# A nanobody against a putative nitroreductase

A tryptophan in a loop is the landmark of this site on a putative TM nitroreductase from Anaerosporobacter. A helical glutamate lies just before it in the chain and a short strand just after. The binder is a nanobody of 117 residues.

Target sequence, possibly a single domain of the protein: MDMYEAIWRRKSIYHYNMEALDEQMLRNIRAFLDRQILIKEDCKVDYAILCQLEQKKPIMNELGVEAPYFMVIYEHEVERYYLNAGYLLGQLSLYITSKGLGSCFVNMSFGKRGKGDKRIIAALAFGKPKTSSRLEPHKPKRIPIDYLCVYKEEVSQDIKKVMKAASVSPSCMNSQPWRFVVYHNRIHIFLKKDRMIKKWFHSEQMVDMGFMLSNLLMEAENLWLTTTIDYVDNLVEKPVKNYVYILSVVFE

Starting nanobody: QVQLVESGGGLVQPGGSLRLSCAASRSIFDALLTGWYRQAPGKERESVASHLRRTTIIYADSVKGRFTISRDNAKNTVYLQMNSLKPEDTAVYYCTTRYPEELELSWGQGTQVTVSS

Predicted complex (target, then binder):
Amino acid sequence: MDMYEAIWRRKSIYHYNMEALDEQMLRNIRAFLDRQILIKEDCKVDYAILCQLEQKKPIMNELGVEAPYFMVIYEHEVERYYLNAGYLLGQLSLYITSKGLGSCFVNMSFGKRGKGDKRIIAALAFGKPKTSSRLEPHKPKRIPIDYLCVYKEEVSQDIKKVMKAASVSPSCMNSQPWRFVVYHNRIHIFLKKDRMIKKWFHSEQMVDMGFMLSNLLMEAENLWLTTTIDYVDNLVEKPVKNYVYILSVVFE
Amino acid sequence: QVQLVESGGGLVQPGGSLRLSCAASRSIFDALLTGWYRQAPGKERESVASHLRRTTIIYADSVKGRFTISRDNAKNTVYLQMNSLKPEDTAVYYCTTRYPEELELSWGQGTQVTVSS
């Protein structure tokens, strides 16, 4: 299974064999992460892989997932950092799936773990799934694609496939905060703000958007669609209540 | 490793055009990144245009709409078409690549572009 097929095979795995992965597999995962090309190459993501098997205390998370490994994202104050971090988590999720392993995107309830009292914002739990997890009917409720997308023009079958790939992305609390305005040759991407979520969750929603962008761009690549990432100034002349413009993907 | 040889730089008037070329000694189809950076006098090196993996293209905000990156996989050549040139575009332009096994970018020697009346 390659990473393109992994878009459609990936699901949240809640139960893992609590055993170490093979040393070569761990080296491959670390090399994959170290060599990733990010959508903002000059914005490095501050991450670590934590091994639960080496910890006396459980690595706490909102979902209560027990896994042998967690790839964690530390907080940072750089423009588009959280978008870039979500993209990296998305890429890792596809790589993990392509190797026959399972993963779960989780919110972190960690204390100050890692370097210099920096907070952990998000993580990907991963490991070998238990056989019973493969049989579990954990299908998250998805918002219908016609609800996520406002089509301004008729679009190709390829663009419809790209939108479907984006729509199957995991998100914090299954919030699915992405909204799309779609033309025949471009997609404008918006974050839907939830008025009941406090300001600090906006950073986690940017991680969600980056994860989704990973799926979107990978499916476009699978279909050999040439894309340009564009940050259009003043796309919305007046603020639209509860929506934030993030970026556009332009097709040739 | 990969050798990158830039050409096509020179002196041009504002509003003019140049086309930069970069010949690579290794297949650019296999690269994770092929692209162009620039460094103006007294400034840090900055990304201009990048081609990520097969199909994703990213431009710096200062050049979008004026510059176009392209490549010819059969010739292992990366191009930068620069139109509507401004004095602010004056810099040494570097071709760059990164392959899956590498942790850092590879660089050419650079080609000077000067935009002056």

Nothing here is measured: structures and effects on binding are all computed. Numbering runs sequentially along each chain, not by an antibody scheme. Each step mutates the template, meaning the best design so far.

At the outset, the binder's CDR2 runs along the target's strand at Thr227 to Ile229, and its Arg53 and Arg54 meet the target's Glu221. Binder Phe29, Arg54 and Thr55 surround target Trp224, while CDR3 lies against target Arg35 and Ile37.

## CDR3 and CDR1

Step 1 is Glu101→Asp in CDR3, and this variant may well bind as tightly as the template. Glu101 makes a backbone hydrogen bond to target Arg35, whereas the shorter Asp only grazes that residue. Binder Arg54 also loses its contacts with target Tyr4 and its packing on Glu221. These contacts appear dispensable here, and the template stays.

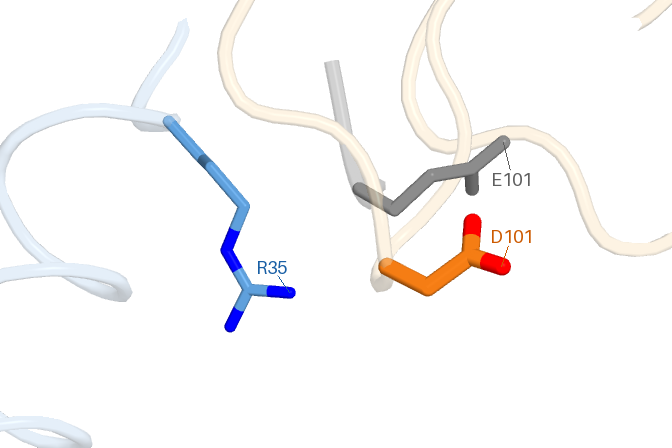
Glu101→Asp beside target Arg35, with the old side chain in gray, the new one in orange and target residues in blue. Here and below, any dashes link polar atoms that lie close in one sampled model; the discussion ignores those that don't recur across predictions.

Step 2 is Thr34→Ile in CDR1, which is predicted to match the template. Neither side chain keeps a steady hold on the target. Elsewhere, binder Ser47 gains a hydrogen bond to target Glu41, while binder Thr55 loses one to the Leu225 backbone, among other small shifts. The changes may cancel, and Thr34 is kept.

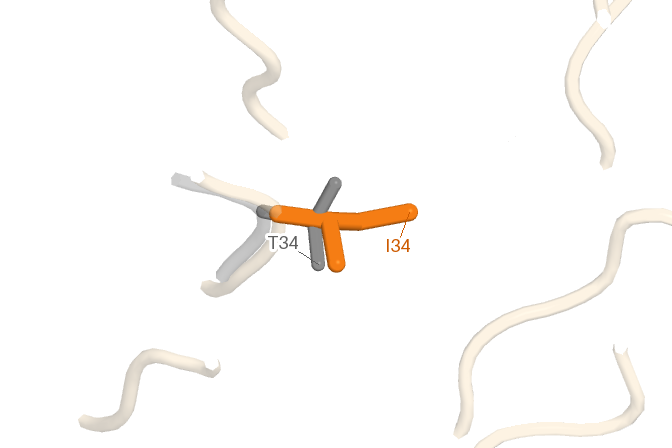
Thr34→Ile, with no target residue near enough to draw.

## The CDR2 strand

Step 3, Ile57→Asp, would seem to leave predicted affinity far lower. Binder Ile57 pairs backbone to backbone with target Thr227 and Ile229, and with Asp the complex cannot be placed reliably. Aspartate has the same backbone groups but favors strand geometry much less than isoleucine does, so it plausibly weakens the pairing. Its charge may also suit a site near target Glu252 poorly. Ile57 stays.

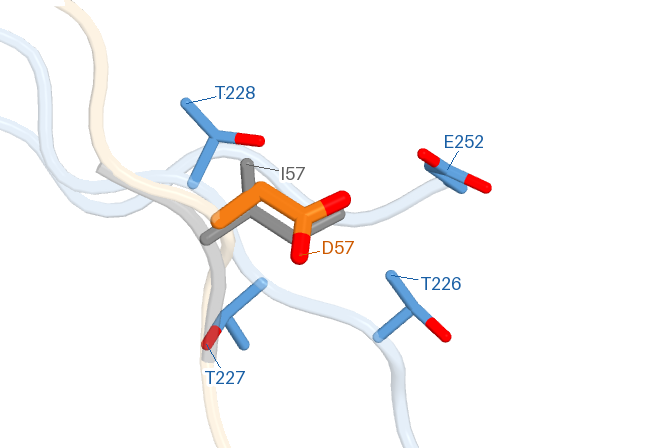
Ile57→Asp laid onto the earlier design's pose, near target Thr226, Thr227, Thr228 and Glu252.

Step 4 combines Leu52→Val with Thr55→Lys, and modelled binding is much worse than the template's. Binder Leu52 rests on target Ile37. Binder Thr55 sits against Trp224, Leu225 and Thr226, and hydrogen-bonds to the backbones of Leu225 and Thr227. The variant has no dependable binding mode. Valine may fall short of Ile37, or lysine may crowd the threonine's niche, but the effects cannot be separated. Neither mutation is kept.

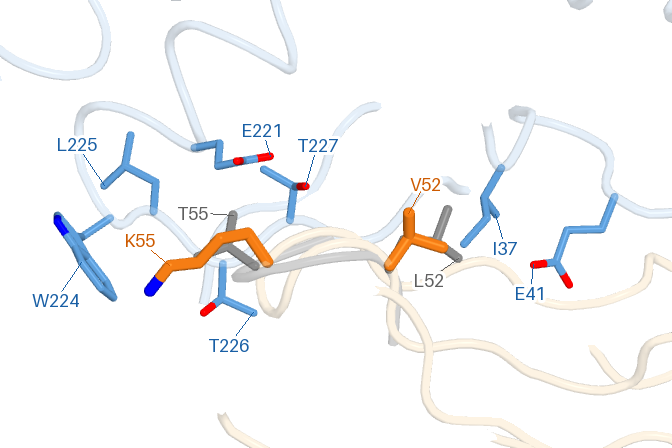
Leu52→Val and Thr55→Lys among target Ile37, Glu221 and Trp224 to Thr227.

## Around the target's Arg35 to Glu41

Step 5, Glu102→Ser in CDR3, is predicted to be favorable for binding. Both side chains merely brush target Arg35. The gains lie elsewhere: binder Ser47 and Ser50 hydrogen-bond to target Glu41, and binder Ile57 leans on Thr228. Removing a negative charge may help the nanobody settle against a site with several acidic residues, though local contacts do not explain the result. Ser102 joins the template.

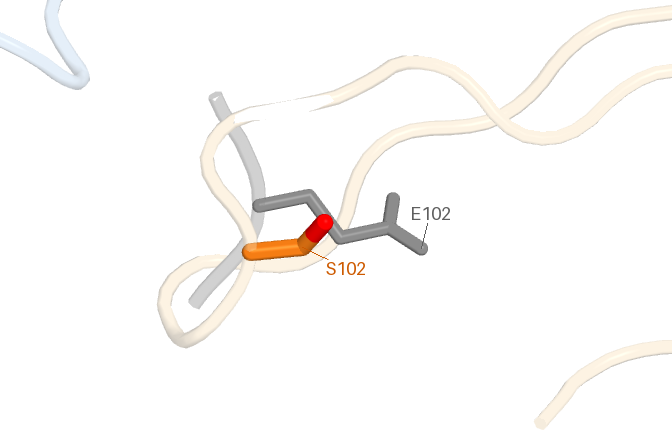
Glu102→Ser, with no target residue within drawing range.

Step 6 pairs Leu52→Tyr with Arg53→Met in CDR2, and the variant underperforms the template by a wide margin in the model. Binder Leu52 covers target Ile37, and Arg53 forms a salt bridge with Glu221 and a hydrogen bond to Tyr87. The mutated binder finds no convincing placement. Methionine cannot make that salt bridge and tyrosine may be too bulky, so either could be responsible. Both are dropped.

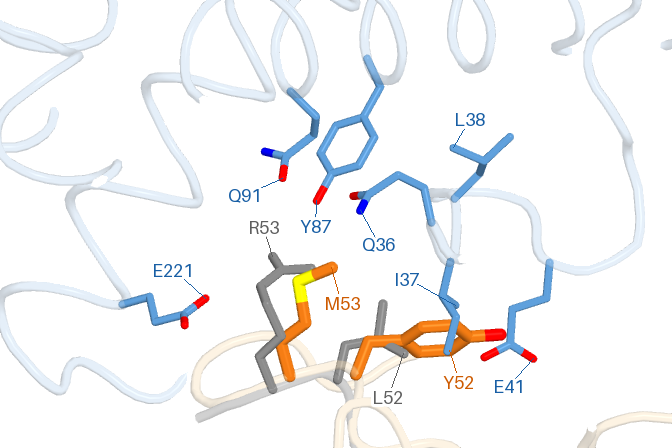
Leu52→Tyr and Arg53→Met laid onto the earlier design's pose, near target Ile37, Glu41, Tyr87 and Glu221.

Step 7 is Ile58→Gly in CDR2, and the variant is expected to bind far less tightly than the template. Binder Ile58 nestles against target Ile39 and Ile229, and without it the modelled complex becomes uncertain. Glycine removes that hydrophobic packing and probably loosens the strand next to the backbone pairing. Ile58 remains.

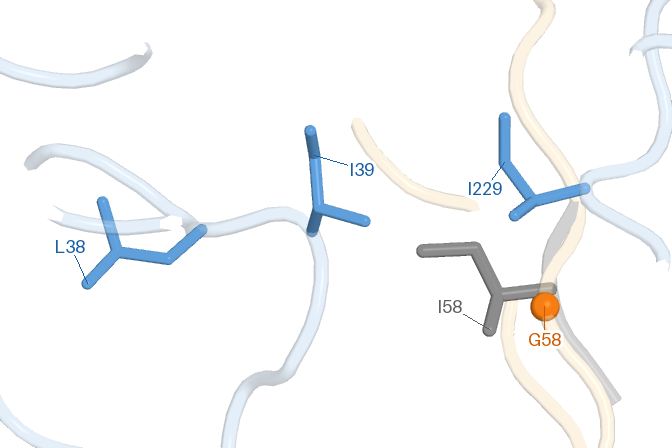
Ile58→Gly facing target Leu38, Ile39 and Ile229.

## Beside Trp224

Step 8 is Arg54→Tyr in CDR2, and the template is predicted to be much the better binder. Arg54 lies against target Glu221 and Trp224 and reaches Tyr4. Tyrosine keeps the Glu221 and Trp224 packing but not the Tyr4 contacts. Binder Arg53 also loses its hydrogen bond to Tyr87, while binder Thr56 gains one to Thr227. Packing alone seems insufficient: a positive charge suits both a carboxylate and an indole ring, and tyrosine has none. The template is unchanged.

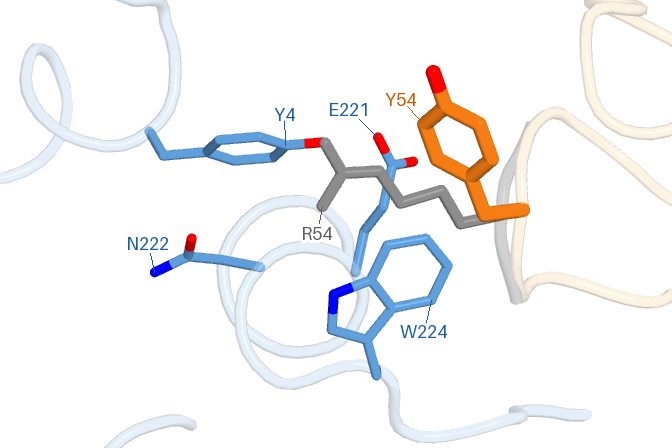
Arg54→Tyr near target Tyr4, Glu221, Asn222 and Trp224.

Step 9 brings together Arg54→Lys and Glu101→Asp, which would seem to leave computed affinity higher. Like tyrosine, Lys54 rests on target Glu221 and Trp224 without engaging Tyr4, so losing Tyr4 is unlikely to explain step 8. Lysine, however, keeps the charge and the long, flexible chain. Asp101 gives up the backbone bond to Arg35 and has no lasting target contact. It was neutral in step 1, which points toward lysine, but that was on an earlier template and Lys54 is never tried alone. Both mutations carry forward.

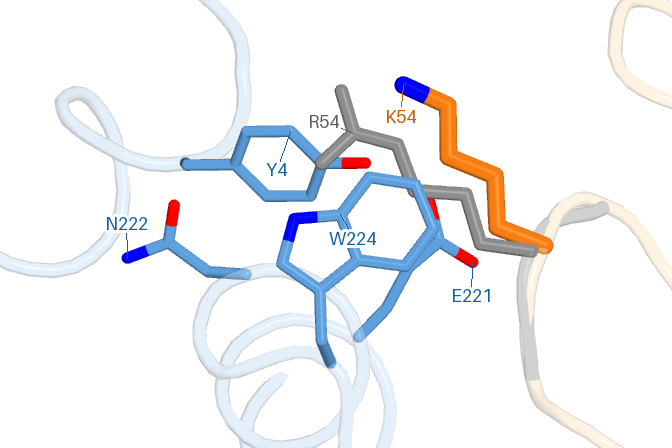
Arg54→Lys near target Tyr4, Glu221, Asn222 and Trp224.

Step 10 is Lys54→Val, and predicted binding is far worse than the template's. Where lysine spans target Glu221 and Trp224, valine yields no trustworthy complex. Being short and uncharged, it probably supplies neither the reach nor the electrostatic attraction, which fits the other residues tried here. Lys54 stays.

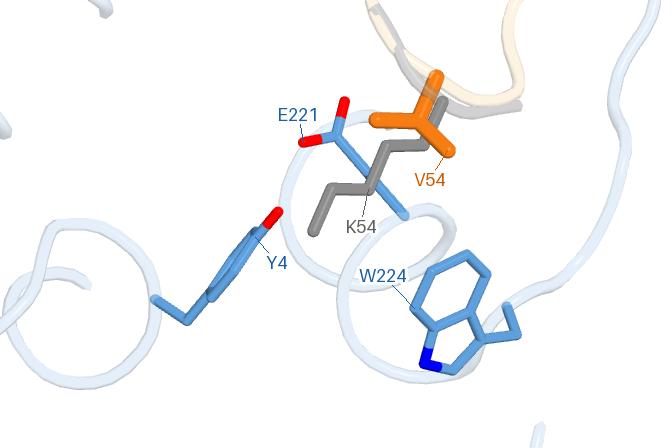
Lys54→Val near target Tyr4, Glu221 and Trp224.

## CDR3 and the Glu221 region

Step 11, Arg98→Lys in CDR3, is computed to be neutral for binding. Both residues hydrogen-bond to the backbone of target Arg35, and the packing moves from Ile37 to Arg35. Either long, basic side chain apparently serves as a donor to that backbone. The template retains Arg98.

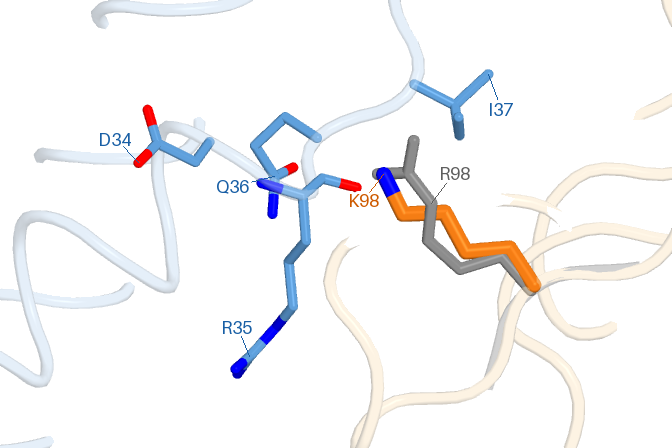
Arg98→Lys alongside target Asp34, Arg35, Gln36 and Ile37.

Step 12 is Arg53→Phe in CDR2, and this binder falls far short of the template in the prediction. Arg53 forms the salt bridge to target Glu221 and a hydrogen bond to Tyr87. Phenylalanine can make neither, and the model cannot settle on a complex. This single mutation suggests that losing arginine could also have been enough to account for step 6. Arg53 is kept.

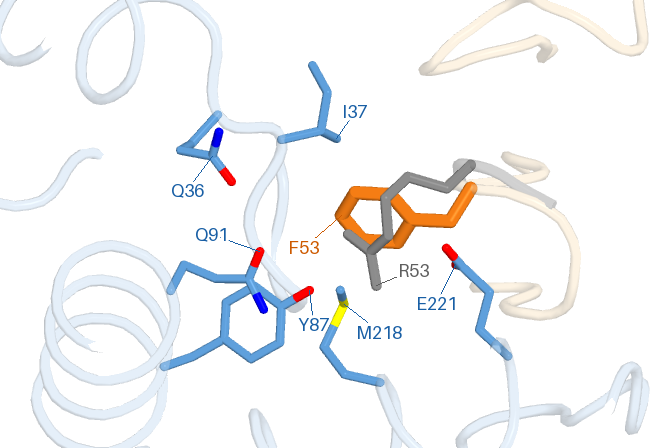
Arg53→Phe laid onto the earlier design's pose, near target Ile37, Tyr87, Gln91, Met218 and Glu221.

Step 13 is Tyr99→Gly in CDR3, and the variant is expected to bind far more tightly than the template. Neither residue touches the target consistently, so the effect looks indirect, perhaps from a smaller, more flexible loop letting the binder seat better. Framework Tyr37 gains a hydrogen bond to target Glu41, binder Arg53 now rests on Met218, and binder Lys54 makes a backbone hydrogen bond to Glu221. Arg53 lets go of Tyr87 but keeps its salt bridge, while framework Lys64 loses a salt bridge with target Asp233. Gly99 enters the template.

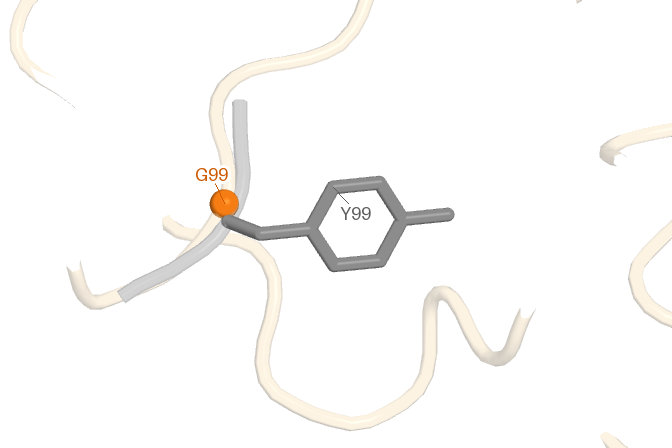
Tyr99→Gly, with no target residue close enough to show.

Step 14 combines Arg53→Tyr with Ile57→Phe, and the template is predicted to remain much the stronger binder. Binder Arg53 engages target Met218 and Glu221, while Ile57 pairs with the strand and lies against Thr226 and Thr228. No credible complex emerges for the variant. Losing the salt bridge would fit step 12, but the larger ring at 57 may contribute too. Neither mutation is adopted.

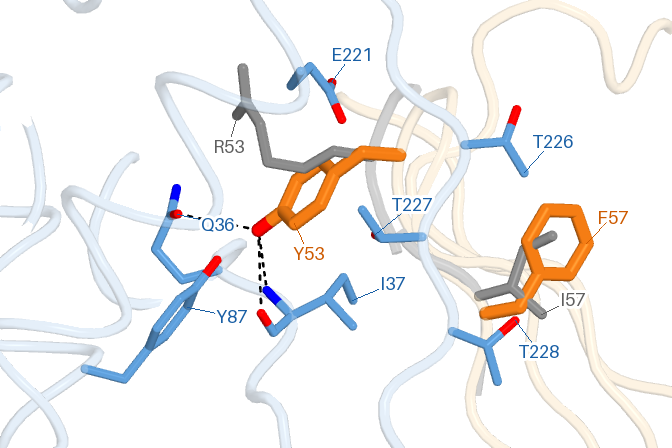
Arg53→Tyr and Ile57→Phe near target Ile37, Tyr87, Glu221 and Thr226 to Thr228.

## The whole interface

The best design is that of step 13, carrying Arg54→Lys, Tyr99→Gly, Glu101→Asp and Glu102→Ser. It is predicted to bind far better than the starting nanobody, with a confidently modelled interface.

Final nanobody: QVQLVESGGGLVQPGGSLRLSCAASRSIFDALLTGWYRQAPGKERESVASHLRKTTIIYADSVKGRFTISRDNAKNTVYLQMNSLKPEDTAVYYCTTRGPDSLELSWGQGTQVTVSS

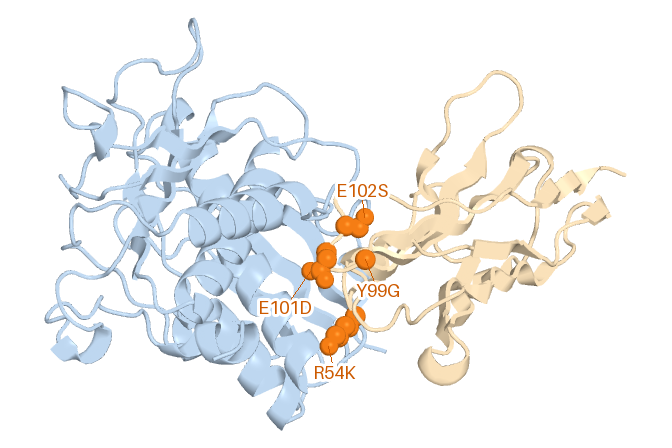
The final complex, with the target in pale blue, the binder in pale orange and side chains that differ from the start as orange spheres.

The predictions favor a binder whose CDR2 pairs with the target's Thr227 to Ile229 strand, with strand-forming Ile57 and hydrophobic Ile58 against target Ile39 and Ile229. They favor arginine at 53 for the Glu221 salt bridge, and a long, positive side chain at 54 across Glu221 and Trp224. Leu52 and Thr55 are worth keeping, although neither is tested alone.

Around this core, the favored design offers hydroxyl groups to target Glu41 and a basic residue at 98 to the Arg35 backbone. Glycine at 99 and serine at 102 improve predicted binding despite little direct contact. The changes to avoid are uncharged replacements at 53 or 54, aspartate at 57 and glycine at 58.